A nanobody against Aeropyrum thioredoxin

A glutamate on a helix of Aeropyrum thioredoxin stands out at this site, placing a negative charge beside a patch of isoleucine and leucine side chains. The binder is a 121-residue nanobody. All structures and outcomes here come from computational prediction, and no binding has been measured.

Target sequence: MSLSYVKEGLAVLEDGRLIYITPEEFRQLLQGDAILAVYSKTCPHCHRDWPQLIQASKEVDVPIVMFIWGSLIGERELSAARLEMNKAGVEGTPTLVFYKEGRIVDKLVGATPWSLKVEKAREIYGGEGHHHHHH

Starting nanobody: QVQLVESGGGLVQAGGSLRLSCAASGFTVGYNFNYWYRQAPGKEREWVAAIFGRKGYTRYADSVKGRFTISRDNAKNTVYLQMNSLKPEDTAVYYCNVTMQDDDGDPVHYWGQGTQVTVSA

Predicted complex (target, then binder):
């Protein structure tokens, strides 16, 4: 489904599917290994990048935690995401923020091929907790 | 109709172990969010553990990390909480919670009745 038809909010993207979550769940997910993905419905780069993120979601072994925003975003969702965006220094969209054990360790800014998203994730999360998921 | 039934609670000495079960009926737990919460007397209900997603990602409250393990068996439609190295402060009613989607695709949370866990010094 194109980003144009995606509901604004907080969600987990897993294997190309979105499961919408509360602000509390959003914070809980970012306390471990996770990728925060900040996308805007009004950003042309986000629309172009969306298929790349969907494809990457089929290859990574950590949850992709989405903030999808636009003019209809709720205050509780915006407040939760803004806190994390400020900590990470997120200034534009799309941006991926990589958390390892709840600490921000890297970012990918802008539209990027799915293979680069996956390569970065493997570099960060390729530790012992994920070695039996290869192949 | 949707039902959640917790079991496995009881009285145990400090340092002991218990395994809680949450059997779900009327829906499939597989790909959604599954939680354990607890409520001690006179305290607010607090989150304990979560398991979510097709790959079974887990998260834990700091107070239970390293001692409790959440898991699930999708074939049995059941979520578990293995509690090891129990302490008196773990005494509480434990509730499971699962997330479903309503007809519009919005998340809906369902609660079990709770199971009492009592840890004696």
């Amino acid at each position: 489904m194109s980003l144009s038809y995606v509901k604004e909010g907080l969600a987990v993207l897993e294997d190309g599917r979105l499961i919408y979550i509360t602000p509390e769940e959003f914070r809980q997910l970012l306390q471990g290994d996770a990728i925060l993905a900040v996308y805007s419905k009004t950003c042309p780069h986000c629309h172009r990048d969306w298929p790349q993120l969907i494809q990457a979601s089929k290859e990574v072994d950590v949850p992709i935690v989405m903030f999808i925003w636009g003019s209809l975003i709720g205050e509780r969702e915006l407040s939760a995401a803004r806190l994390e965006m400020n900590k990470a220094g997120v200034e534009g969209t799309p941006t991926l923020v990589f958390y390892k054990e709840g600490r921000i360790v890297d970012k990918l800014v802008g539209a990027t091929p799915w293979s680069l998203k996956v390569e970065k994730a493997r570099e960060i999360y390729g530790g012992e907790g994920h070695h039996h998921h290869h192949h | 109709q949707v039902q959640l039934v917790e079991s496995g609670g009881g009285l145990v000495q400090a340092g002991g172990s218990l395994r809680l079960s949450c059997a779900a009926s009327g829906f499939t737990v597989g790909y959604n969010f599954n939680y354990w919460y607890r409520q001690a007397p006179g305290k607010e209900r607090e989150w304990v553990a979560a398991i979510f997603g097709r790959k079974g990602y887990t998260r834990y409250a700091d107070s239970v990390k390293g001692r409790f393990t959440i898991s699930r068996d999708n074939a049995k439609n059941t979520v578990y909480l293995q509690m090891n190295s129990l302490k008196p402060e773990d005494t509480a009613v434990y509730y499971c919670n699962v997330t479903m989607q309503d007809d519009d695709g919005d998340p809906v949370h369902y609660w079990g009745q709770g199971t009492q866990v009592t840890v004696s010094a």

Numbering runs sequentially along each chain and follows no antibody scheme. The glutamate is target E25, which initially accepts a hydrogen bond from binder Y35. Each step mutates the reference, meaning the best design so far, and is compared with it.

Step 1. F33Y/K55L/R59L alters the binder's CDR1 and CDR2. F33 packs against target I19, I21 and L29. K55 hydrogen-bonds with target E14 and V60 and forms a salt bridge with D61, while R59 bonds to the backbone of Q28, L29 and D33. The variant ranks far worse and is dropped. It has no reliable docked position. Leucine cannot reproduce the polar side-chain contacts of either basic residue, a plausible cause, although the mutations are not separated here.

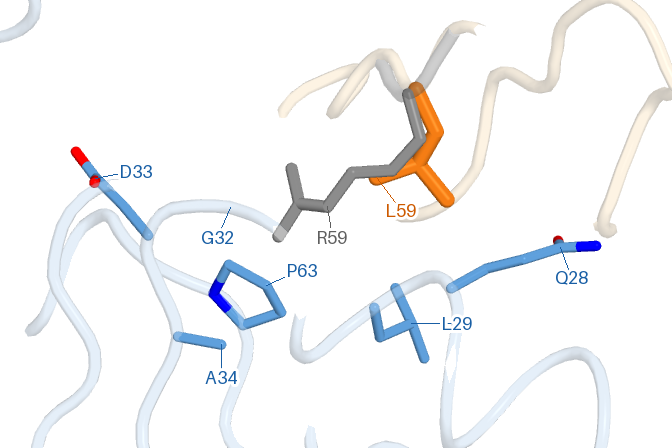
R59L, overlaid on the earlier design's pose near target Q28, L29, G32 and D33, with the old side chain gray, the new one orange and target residues blue. Here and below, any dashes link polar atoms that lie close in one sampled model; the text goes by what most predictions agree on, which may be fewer bonds.

Step 2. Y31N replaces a CDR1 tyrosine that only grazes target I19. Computed binding is essentially unchanged, and the reference stays. N31 makes no persistent contact, and binder R59 loses its bond to the target's Q28 backbone. The ring appears to contribute little.

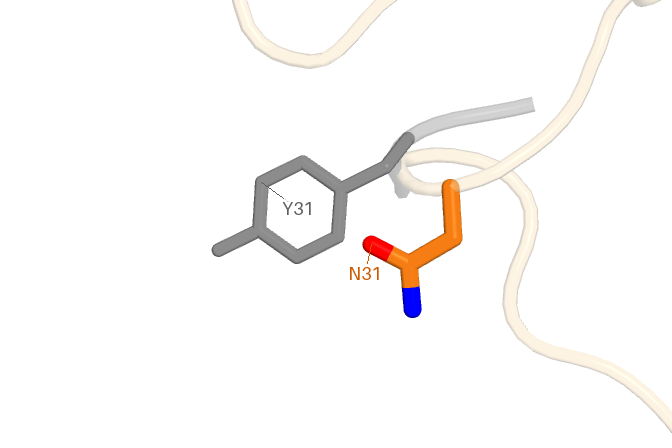
Y31N, with no target residue close enough to be drawn.

Step 3. G53A adds a methyl group in CDR2, where the glycine brushes target E14. The design ranks about level with the reference and is not kept. A53 lightly touches E14 and I19, and binder K55 gains a salt bridge with target D15. There seems to be room for a methyl, but little benefit from it alone.

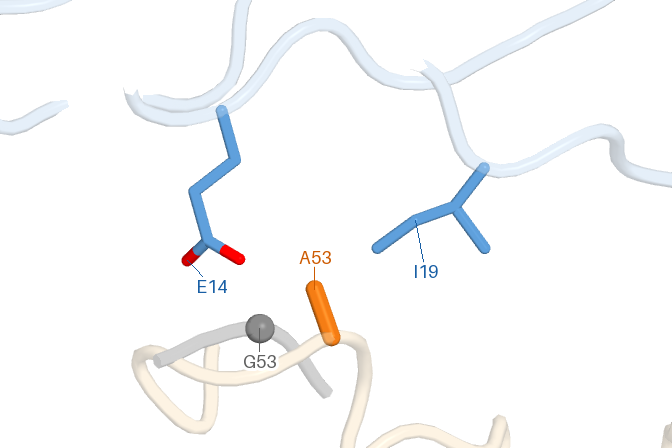
G53A beside target E14 and I19.

Step 4. R59P removes the CDR2 arginine that bonds to the target backbone and lies against Q28, L29 and G32. Predicted binding weakens sharply, so the arginine stays. The model cannot place this variant with confidence. Proline donates no hydrogen bonds and may also distort the binder's own backbone.

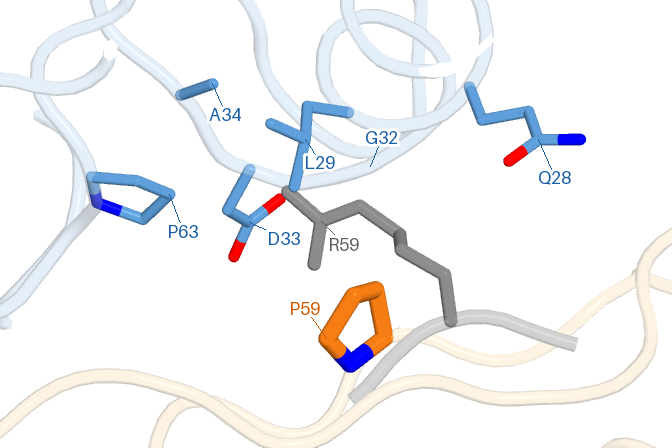
R59P near target Q28, L29, G32 and D33.

Step 5. F33D/G53Y exchanges the CDR1 ring resting on target I19, I21 and L29 for an acid, and enlarges the CDR2 glycine near E14. The pair is predicted to bind more weakly and is discarded. No dependable pose emerges. Aspartate could be repelled by target E25, or tyrosine could crowd a tight space; either might account for the loss.

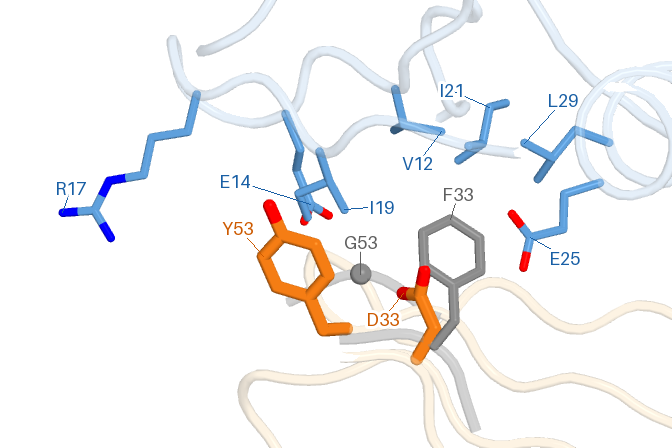
F33D/G53Y, overlaid on the earlier design's pose among target E14, I19, I21, E25 and L29.

Step 6. Y57N shortens a CDR2 side chain that packs against target V62 and P63. Computed binding goes down, and the tyrosine is retained. N57 makes only glancing contact with D61, V62 and P63, though binder K55 now leans on D61. A small amide probably covers this largely nonpolar loop surface less well than a ring does.

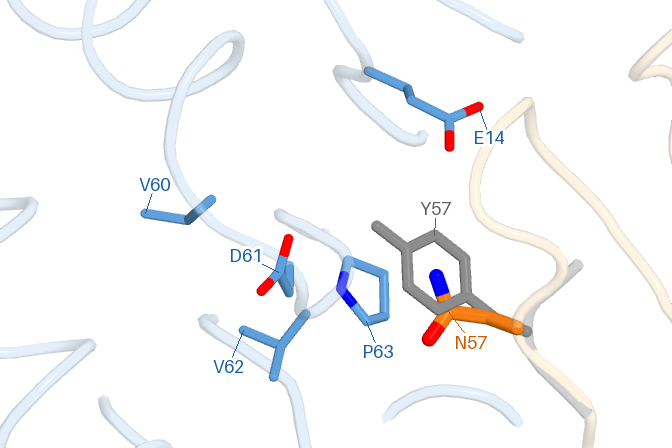
Y57N at target D61, V62 and P63.

Step 7. F33N puts a neutral amide in place of the CDR1 phenylalanine on target I19, I21 and L29. The ranking hardly moves, leaving the reference as it is. N33 just reaches I19, I21 and E25. Binder F52 and T99 now pack against E25, and K55 pairs with target D15. These contacts may compensate, and the ring is evidently dispensable in this background.

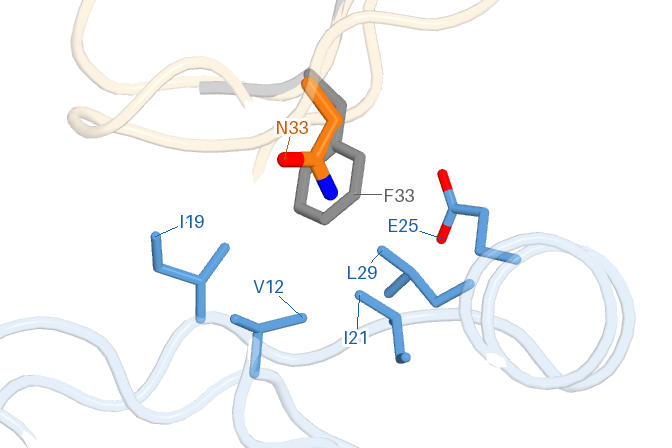
F33N near target I19, I21, E25 and L29.

Step 8. T99R/H109R changes CDR3, where T99 has no lasting target contact and H109 skims target E25. The variant is predicted to bind more tightly and becomes the reference. Both arginines form salt bridges with E25, and R99 and binder Q101 hydrogen-bond to the backbone of target Y20. Complementing the glutamate's charge is the likely reason, but neither arginine can be credited individually.

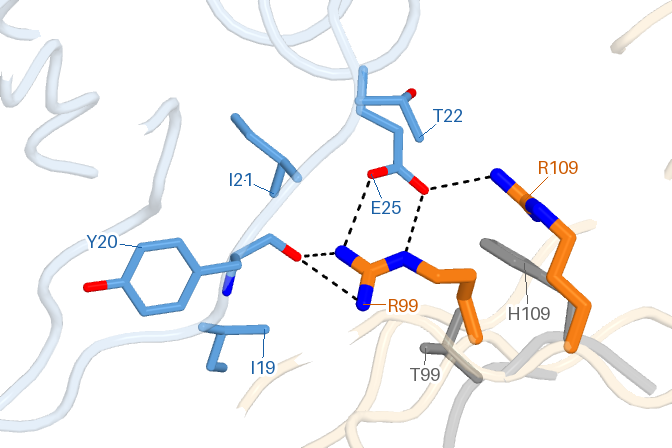
T99R/H109R with target Y20, T22 and E25.

Step 9. Y57W enlarges the CDR2 ring, which in the current reference lies on target D61, V62 and P63. This design ranks better and is carried forward. W57 preserves that packing and adds a hydrogen bond to target E14, while binder Q101 loses its bond to Y20. Taken with the asparagine result, this suggests that the position favors a broad aromatic face, with the indole NH supplying a useful donor.

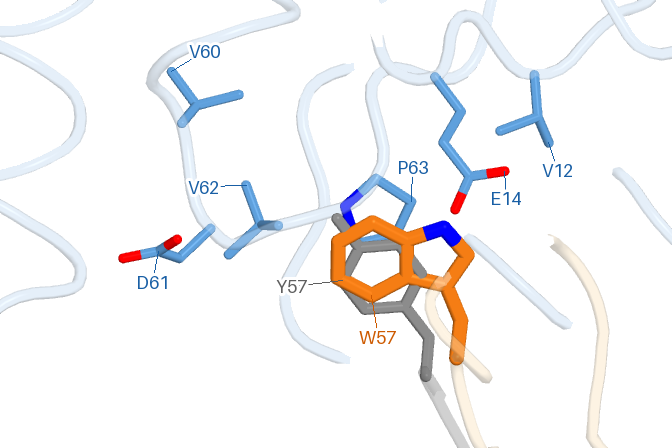
Y57W among target E14, D61, V62 and P63.

Step 10. F33Y adds a hydroxyl to the CDR1 ring, now packed against target I19, I21 and E25. Predicted binding stays about the same, and the mutation is not adopted. Y33 keeps the same partners, while binder W57 gains packing on target V12 and a bond to the D61 backbone. Tolerance here suggests that the loss in step 1 came from K55L, R59L or both, although the background has changed.

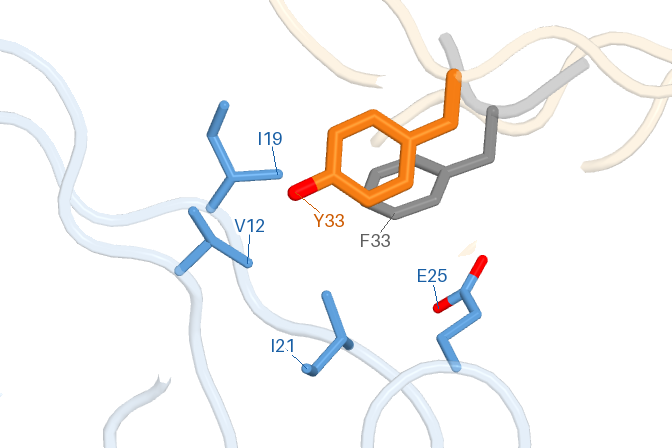
F33Y against target I19, I21 and E25.

Step 11. R109K substitutes one basic residue for another in CDR3, where the arginine by now only grazes target E24 and E25. The two designs rank alike, so R109 remains. K109 lightly contacts E24 alone. The position looks peripheral, though this mutation does not test whether its charge matters.

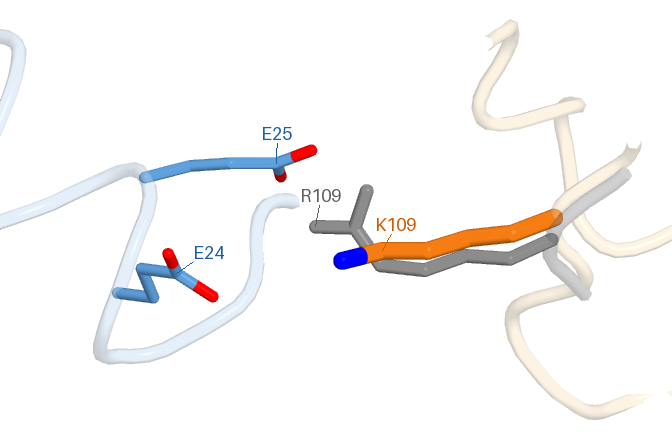
R109K near target E24 and E25.

Step 12. Q101W replaces a CDR3 glutamine in marginal contact with target Y20. Computed binding goes up, making this the new reference. W101 packs along Y20, I21 and T22, and binder R99 also settles against T22. The large ring probably buries surface that glutamine leaves exposed.

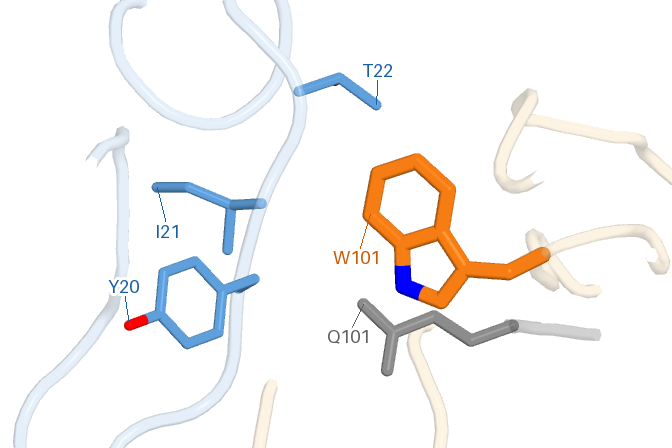
Q101W along target Y20, I21 and T22.

Step 13. F33M/F52L/G53A changes CDR1 and CDR2 together. Beforehand, F33 packs against target I19, I21 and E25, F52 rests on L29, and G53 brushes E14 and I19. The combination is predicted to strengthen binding and replaces the reference. M33 packs against E25, L52 stays on L29, A53 meets I19, and binder W57 now reaches L29. Trading the rings for aliphatic side chains may let these neighbors fit together better. G53A alone was neutral in an earlier background, and no single mutation can be assigned the gain.

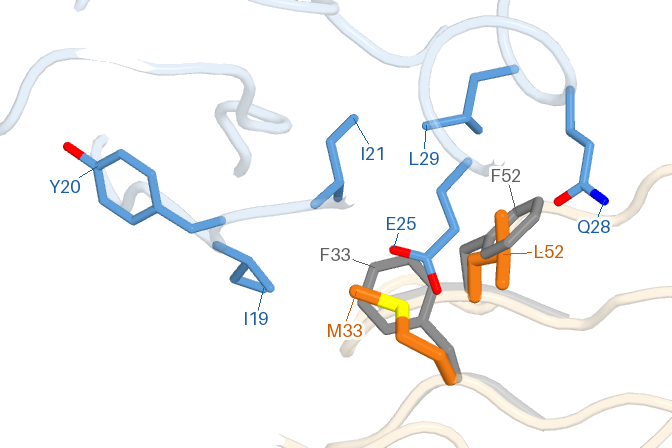
F33M/F52L near target I19, I21, E25 and L29.

Step 14. R59H replaces the CDR2 arginine still bonded to the backbone of target Q28, L29 and D33. The variant is predicted to bind far worse and is set aside. Its placement on the target is uncertain. Histidine can donate hydrogen bonds, but it is shorter and mostly uncharged. Like leucine and proline, it presumably cannot span the backbone carbonyls that arginine reaches.

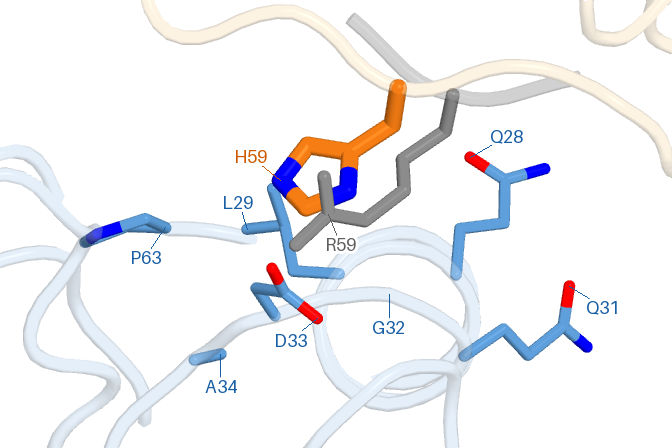
R59H near target Q28, L29, G32 and D33.

Step 15. L52M lengthens the CDR2 side chain resting on target L29. Computed binding shows no real change, and the leucine stays. M52 contacts E25 as well as L29, without evident benefit. Either aliphatic residue seems able to cover this spot.

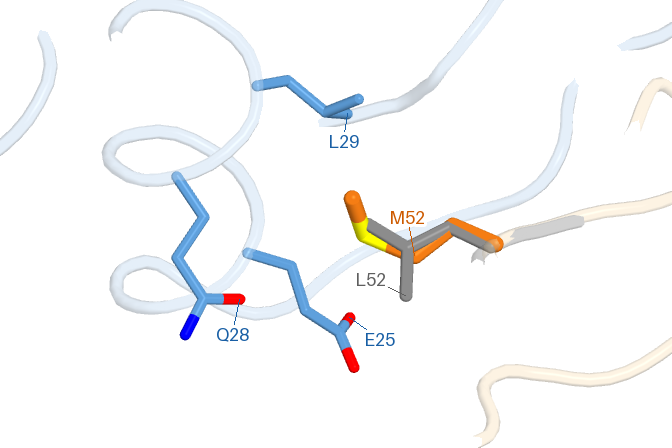
L52M beside target E25, Q28 and L29.

The best design is that of step 13, carrying F33M/F52L/G53A/Y57W/T99R/Q101W/H109R. It ranks far better than the starting nanobody, and its interface is predicted with confidence.

Final nanobody: QVQLVESGGGLVQAGGSLRLSCAASGFTVGYNMNYWYRQAPGKEREWVAAILARKGWTRYADSVKGRFTISRDNAKNTVYLQMNSLKPEDTAVYYCNVRMWDDDGDPVRYWGQGTQVTVSA

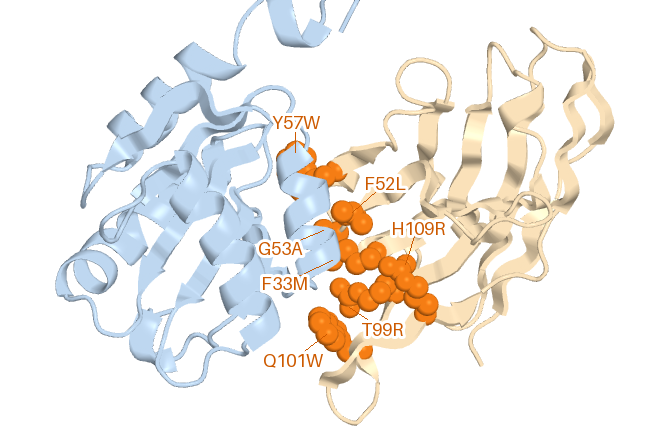
The final complex, with the target pale blue, the binder pale orange and side chains that differ from the start as orange spheres.

On this target, the predictions favor an arginine at binder position 59, bonded to the backbone of target Q28, L29 and D33. They also favor positive charge facing target E25, where binder R99 holds a salt bridge in the final model and Y35 adds a hydrogen bond. Tryptophans suit the flanks: binder W57 covers target L29 and D61 to P63 while bonding to E14, and binder W101 lies along target Y20 to T22. Binder R54 and K55 add backbone hydrogen bonds to target E14, and K55 pairs with D15, though neither was tested alone.

Near target I19, E25 and L29, the favored combination is methionine, leucine and alanine at binder positions 33, 52 and 53. Positions 31 and 109 accept the substitutions tried. The predictions argue against replacing R59, against a small polar residue at 57, and against combining an acid at 33 with a bulky ring at 53.